# Reshaping a nanobody against a Fusarium SET domain protein

The target is a SET domain-containing protein from Fusarium, possibly just one domain of the full protein. The site is made mostly of loops, with parts of strands and helices, and mixes aromatic, polar and charged side chains.

Target sequence: MAAAVSNAHNSLPQARPSSAGQSHSDLLKVVRSDQPFKSAAISLVSLPPGALFAKITEATHAPRATWTSFQTGRDEHMEFNSDIVFINHSCDPNLVVDTARMEVRVADDRHIARGDELTWFYPSAEWEMAQSFPCECGTERCLVAIRGSRYVEPEKLKGYFLNQHIHELMEEQ

Starting nanobody (VHH) sequence: QLQLVESGGGLVQAGGSMRLSCAASRNIRFFIVGWHRQAPGKQRELVAKILLTLTYYADSVKGRFTISRDNTKNTVYLQMNSLKVEDTAVYYCAAAPPRVDVLYWGQGTQVTVSS

Predicted complex (target, then binder):
Amino acid sequence: MAAAVSNAHNSLPQARPSSAGQSHSDLLKVVRSDQPFKSAAISLVSLPPGALFAKITEATHAPRATWTSFQTGRDEHMEFNSDIVFINHSCDPNLVVDTARMEVRVADDRHIARGDELTWFYPSAEWEMAQSFPCECGTERCLVAIRGSRYVEPEKLKGYFLNQHIHELMEEQ
Amino acid sequence: QLQLVESGGGLVQAGGSMRLSCAASRNIRFFIVGWHRQAPGKQRELVAKILLTLTYYADSVKGRFTISRDNTKNTVYLQMNSLKVEDTAVYYCAAAPPRVDVLYWGQGTQVTVSS
Repeated sequence: MAAAVSNAHNSLPQARPSSAGQSHSDLLKVVRSDQPFKSAAISLVSLPPGALFAKITEATHAPRATWTSFQTGRDEHMEFNSDIVFINHSCDPNLVVDTARMEVRVADDRHIARGDELTWFYPSAEWEMAQSFPCECGTERCLVAIRGSRYVEPEKLKGYFLNQHIHELMEEQ
Repeated sequence: QLQLVESGGGLVQAGGSMRLSCAASRNIRFFIVGWHRQAPGKQRELVAKILLTLTYYADSVKGRFTISRDNTKNTVYLQMNSLKVEDTAVYYCAAAPPRVDVLYWGQGTQVTVSS
């Protein structure tokens, strides 16, 4: 298997600030489904396990969790302010969102290919979500309802990347 | 909670124009927002939707209706031109946040197109 640091050549993002938010148009595209209110983020690149996918550079402080935010610390929430916000949850994800490094990486256990749907495990950053939702990922690991790591049995979290604030909050239970 | 409030409906003559507004109670910059309509005795149908810069229109309104958004006002618009009597309906704004399977509806605004 080739150890690739080749993402450095295709990671020269063309920053295109706009009132519609930050776009990563060389890395992902957001697609609509035939269902009126469904979307997905589709990879435009192929990358090996662990590779950097994108830096999170436009995030701003949010005083509380919102529909578009992610949790970055015990009491800290931030707005993505980019099309990364359209990356859906999966209980068997192909991406990791690392809030300490403010980056999105390919999961360590797989590659991504052009055309793959991009996903990350939301409880890896979210302790208590303001609104739960049913998970329809269809995988054997499926948690069925996504409410944040507080509501997941610790043994089911084994094997996932978890952000440091999640580890800390779990230890305090 | 997301609240959506439609405005701009009313009575208009066929061939006329009308602009509907959907004001949101919070930032919807990254939400999917759409307009549906329901004519008497008919099923509610999707008219148009917008996601970032991507738009969709039902065939019955293509070329006559334009959906747009103003993120500074948390508002989505439906510009309706060349109106026909068959466009008469209650028009509903609807929005979905990203990453979750939740849908919010406004209370609707009546559009009546007279001949």

Nothing here is measured: the structures and all effects on binding are computed predictions. Numbering runs sequentially along each chain and follows no antibody scheme.

All three binding loops of the starting nanobody meet the target. CDR1 touches target Phe37, Trp67 and a patch around Val85 and Phe86, CDR2 lies by target Val30 and Arg32, and CDR3 reaches target Phe37, Trp67, Phe86 and Tyr122. Each trial makes one or more swaps in the best design so far, called the reference, and is compared with it.

## Trial 1: L52R

What happens when Leu52 in the binder's CDR2 becomes arginine? The variant is far inferior by the score, and the starting design remains the reference. Leu52 rests against target Val30 and Phe86, whereas the variant cannot be placed reliably on the target. A charged group is probably costly to bury against these nonpolar residues.

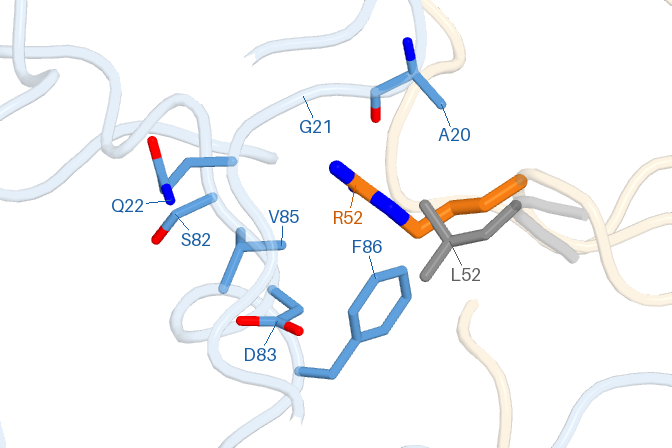
L52R is overlaid on the reference pose, with the old side chain gray, the new one orange and target residues, including Ser82, Val85 and Phe86, blue. In every panel, a dashed line is a polar contact in that particular model; the text counts only contacts that most of the models share.

## Trial 2: F30V

How does valine compare with the binder's Phe30 in CDR1? It is far inferior by the score and is dropped. The phenyl ring spans target Thr68, Asn81, Ser82, Val85 and Phe86, and without it no dependable binding arrangement emerges. Valine is also hydrophobic, but is likely too short to cover this patch.

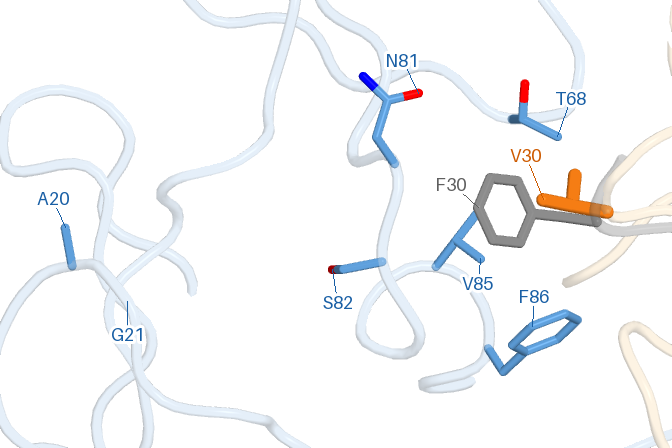
F30V is shown with target Thr68, Asn81, Ser82, Val85 and Phe86.

## Trial 3: R29L + P98E

What comes of pairing R29L in CDR1 with P98E in CDR3? By the score the pair is far inferior, so neither swap is kept. Binder Arg29 only grazes target Ser19 to Gly21 and Asn81, while Pro98 sits against target Thr68, Val85 and Phe86. The variant's placement is uncertain. Putting a flexible acid on that largely nonpolar patch is a plausible cause, though the swaps are not separated.

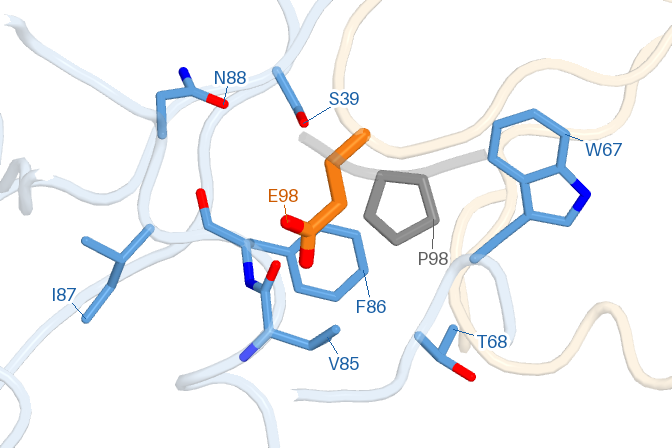
P98E is overlaid on the reference pose near target Thr68, Val85 and Phe86.

## Trial 4: L54D + R99Y

How does the binder fare with L54D in CDR2 and R99Y in CDR3? It is far inferior by the score, and the reference stands. Binder Leu54 lightly brushes target Val30 and Arg32. Binder Arg99 hydrogen-bonds to the backbone of target Trp67 and Ser69 and leans on Val85 and Tyr122. The variant has no trustworthy pose, and this trial alone cannot say which swap is responsible.

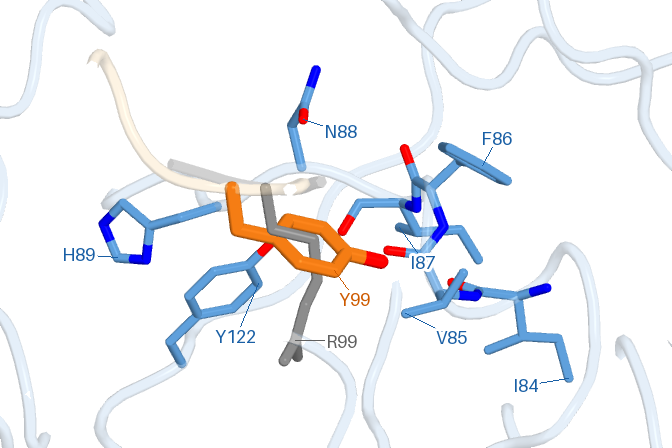
R99Y is overlaid on the reference pose near target Val85, Asn88 and Tyr122.

## Trial 5: F31L + R99N

What if F31L in CDR1 accompanies R99N in CDR3? This pair is far inferior by the score and is discarded. Binder Phe31 lies against target Trp67, whose backbone accepts a hydrogen bond from binder Arg99. With both replaced, no convincing complex forms. Asparagine may be too short to make arginine's bonds, but either swap could contribute.

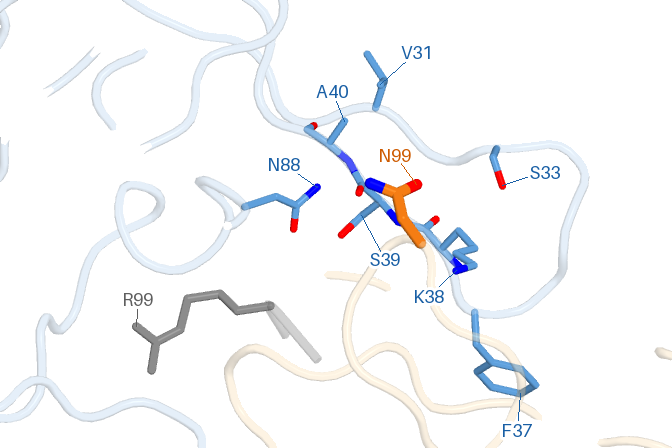
R99N is overlaid on the reference pose with target Phe37, Lys38, Ser39 and Asn88.

## Trial 6: F31D

What does aspartate do in place of the binder's Phe31? The score is about level, and the reference is unchanged. The ring's contact with target Trp67 disappears, and Asp31 finds no lasting partner. That contact seems dispensable, which points toward R99N as the trouble in trial 5.

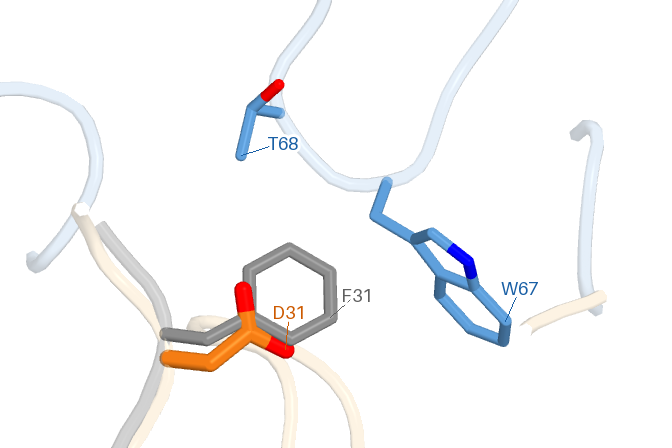
F31D is shown beside target Trp67 and Thr68.

## Trial 7: L54D

How does the CDR2 swap L54D behave alone? It is far superior by the score and becomes the reference. Where leucine only skimmed target Val30 and Arg32, Asp54 forms a salt bridge with Arg32, and binder Lys49 gains contact with target Phe37. Charge pairing probably explains the predicted gain. The result also implicates R99Y in trial 4.

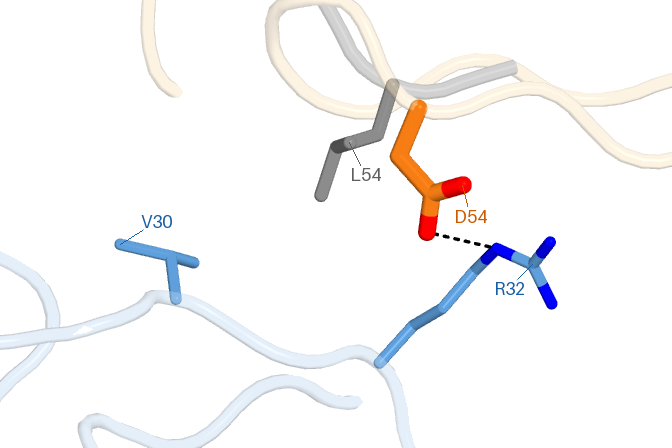
L54D is shown with target Val30 and Arg32.

## Trial 8: A94V + P97I

What follows from two larger nonpolar residues in CDR3, A94V and P97I? The result is far inferior by the score, and both are set aside. Binder Ala94 just reaches target Phe37, and Pro97 rests on target Trp67. The variant lacks a reliable pose. Added bulk or the loss of proline's backbone constraint could disturb the loop.

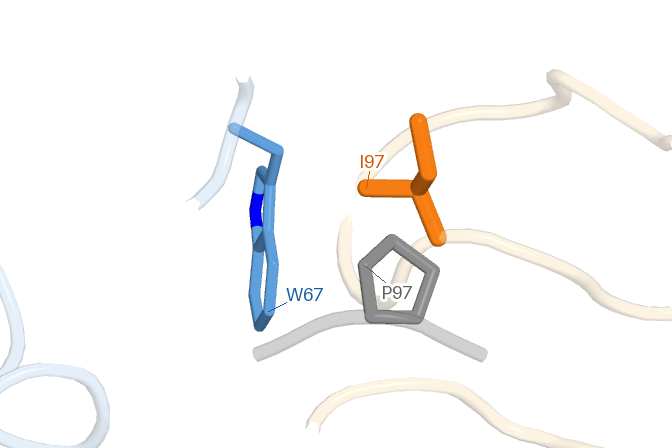
P97I is shown next to target Trp67.

## Trial 9: G34A + D101N

Where do G34A in CDR1 and D101N in CDR3 leave the design? It is superior by the score, and both swaps enter the reference. Ala34 settles against target Phe37, which glycine hardly reached. Binder Asp101 by now only grazes target Lys38, and Asn101 lightly touches both Lys38 and Glu136. Binder Leu46 and Lys49 lose contact with target Phe37, as does Pro98 with target Val85. The added methyl may fill a gap, and removing an acid near Glu136 may ease repulsion, but neither swap can be credited alone.

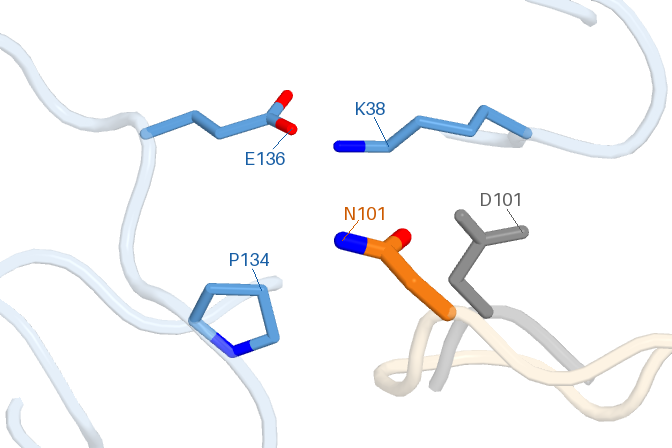
D101N is shown with target Lys38, Pro134 and Glu136.

## Trial 10: A94V

What does A94V in CDR3 do by itself? It roughly ties by the score and is not adopted. Alanine and valine both lie against target Phe37, so the extra bulk appears tolerated. Although the reference has since changed, this makes P97I the likelier culprit in trial 8.

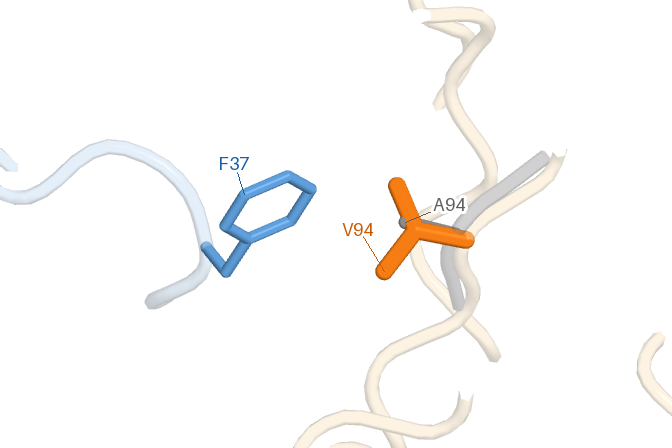
A94V is shown beside target Phe37.

## Trial 11: R99D

What is the effect of reversing the charge of the binder's Arg99? Aspartate is far inferior by the score, so arginine stays. Arg99 bonds to the backbone of target Trp67 and Ser69 and contacts Thr68, Val85 and Tyr122, while the variant cannot be positioned with confidence. Aspartate is short and its side chain cannot donate those hydrogen bonds, which likely explains the drop.

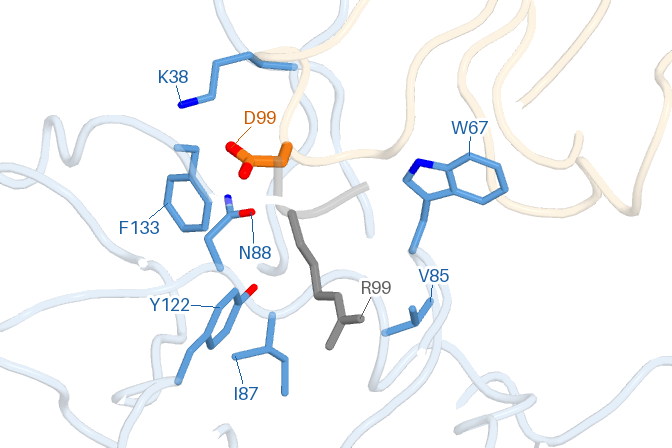
R99D is overlaid on the reference pose near target Trp67, Val85 and Tyr122.

## Trial 12: K49E

What is the effect of turning the binder's Lys49, in CDR2, into glutamate? By the score the variant is superior, and it becomes the reference. Lysine held a positive charge against target Arg32, whereas glutamate keeps the contact and forms a salt bridge. Binder Tyr56 also meets Arg32, and Pro98 regains target Val85. Binder Asp54 loses its own bridge to Arg32, so the predicted benefit may come largely from relieving repulsion.

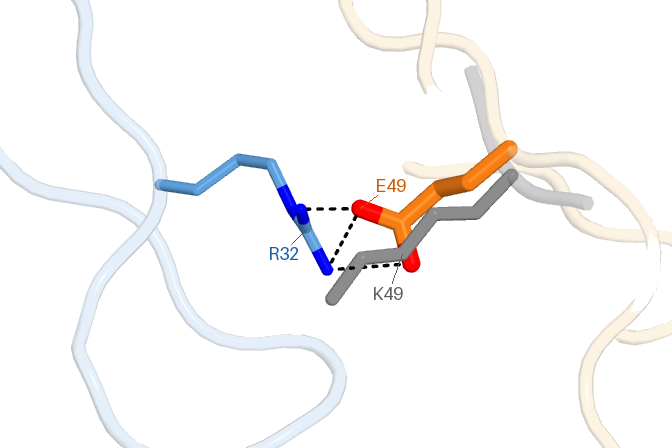
K49E is shown with target Arg32.

## Trial 13: F30G

What happens when glycine replaces the binder's Phe30? The design is far inferior by the score and is not kept. Of the ring's broad footprint, only a faint touch on target Phe86 remains, and the binder shifts. Its Asn101 gains a hydrogen bond to the backbone of target Pro134, while its Val100 leaves target Gln131. As with valine, lost coverage is the likely cause.

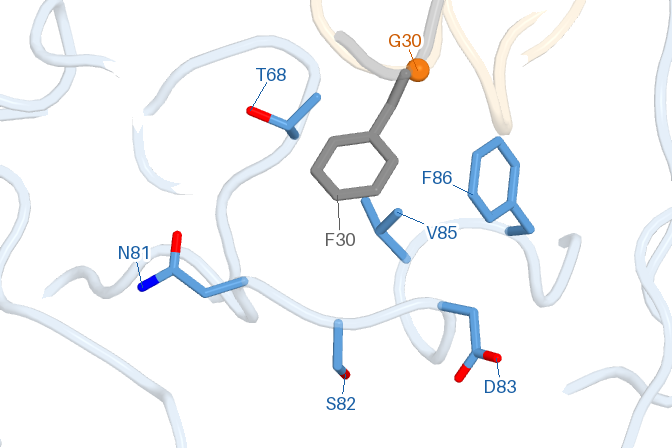
F30G is shown with target Thr68, Asn81, Ser82, Val85 and Phe86.

## Trial 14: V100F

How does phenylalanine compare with Val100 in CDR3? The two are about even by the score, and valine is retained. Valine contacts target Gln131 and Phe133, while the ring keeps Phe133 and exchanges Gln131 for Trp67 and Met129. Reaching these hydrophobic partners brings no evident advantage, and the contacts do not explain why.

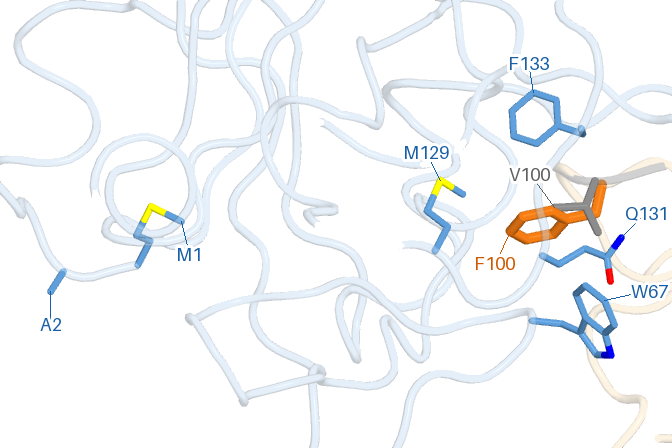
V100F is shown among target Trp67, Met129, Gln131 and Phe133.

## Trial 15: A34I

What does enlarging the binder's Ala34 to isoleucine do? The score hardly moves, so alanine stays. Both residues meet target Phe37, but with isoleucine, binder Ala94 loses that ring and Pro98 loses target Val85. The larger side chain may simply take over packing from a neighbour.

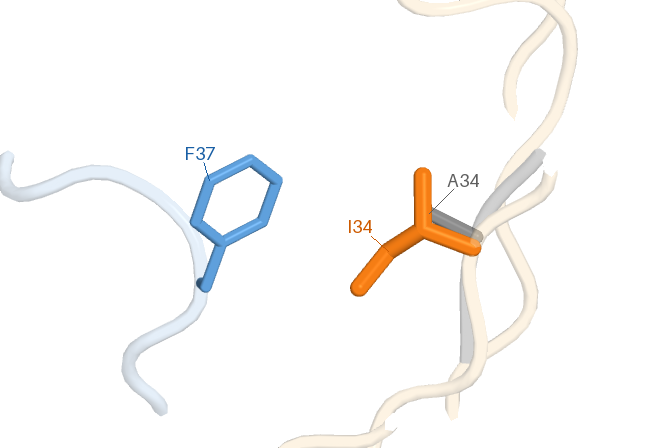
A34I is shown next to target Phe37.

## Trial 16: F30W + A96L

How do F30W in CDR1 and A96L in CDR3 fare together? They are far inferior by the score, and the reference holds. Trp30 keeps phenylalanine's partners except target Phe86, and Leu96 touches target Phe37 as alanine did. Target Trp67 gains contact with binder Val100 but loses binder Leu2 and its hydrogen bond with binder Tyr104. Crowding is plausible, though it cannot be assigned to either swap.

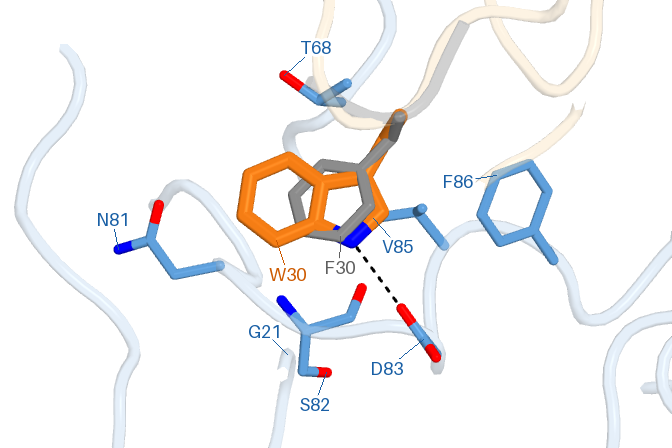
F30W is shown with target Thr68, Asn81, Ser82, Val85 and Phe86.

## Trial 17: I32M

What changes when Ile32 in CDR1 becomes methionine? By the score the designs are comparable, and isoleucine remains. Ile32 contacts target Phe37 and Lys38, while methionine keeps only Phe37. Nonpolar contact with that ring may be enough here.

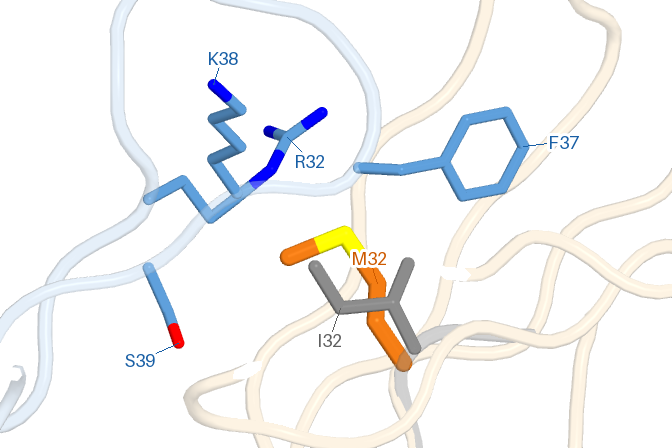
I32M is shown with target Arg32, Phe37, Lys38 and Ser39.

## Trial 18: R99L

How does leucine do in place of the binder's Arg99? It is far inferior by the score and is rejected. Leucine retains only target Tyr122, giving up Thr68, Val85 and the backbone bonds to Trp67 and Ser69. Binder Leu2, Phe30 and Val100 also lose target Trp67, Thr68 and Gln131, respectively. Arginine's combination of reach and hydrogen-bond donors seems important, since no replacement tried offers both to the same degree.

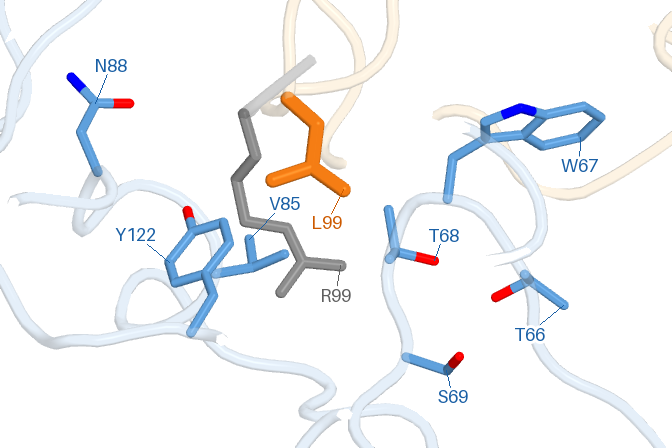
R99L is shown with target Trp67, Thr68, Ser69, Val85 and Tyr122.

## The resulting design: G34A + K49E + L54D + D101N

The best design overall is the reference set in trial 12. It is far superior to the start by the score, and its interface is predicted with confidence.

Final sequence: QLQLVESGGGLVQAGGSMRLSCAASRNIRFFIVAWHRQAPGKQRELVAEILLTDTYYADSVKGRFTISRDNTKNTVYLQMNSLKVEDTAVYYCAAAPPRVNVLYWGQGTQVTVSS

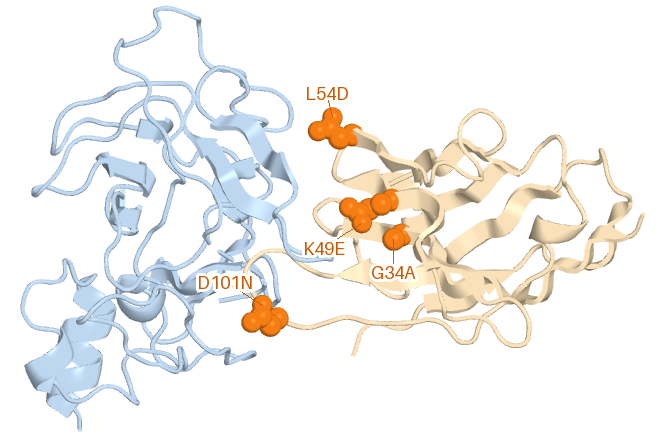
The whole final complex is shown with the target pale blue, the binder pale orange and the side chains that differ from the start as orange spheres.

## What this target wants from a binder

The predictions favor nonpolar cover around target Val85 and Phe86, supplied by binder Phe30, Leu52 and Pro98, together with binder Arg99 bonded to the backbone of target Trp67 and Ser69. Single swaps support Phe30, Leu52 and Arg99, while the case for binder Pro97 and Pro98 rests on paired swaps.

Near target Arg32, they favor acidic residues at binder positions 49 and 54, although only Glu49 holds the salt bridge in the final model. Binder Ala34 and Asn101 are favored as a pair, with Ala34 against target Phe37 and Asn101 ultimately hydrogen-bonded to target Lys38. Small nonpolar residues suffice at binder positions 34 and 94, and positions 31, 32 and 100 tolerate the single swaps tried without gain.

The predictions argue against shrinking binder Phe30, putting arginine at 52, replacing Arg99, enlarging 30 and 96 together, or leaving a positive charge beside target Arg32.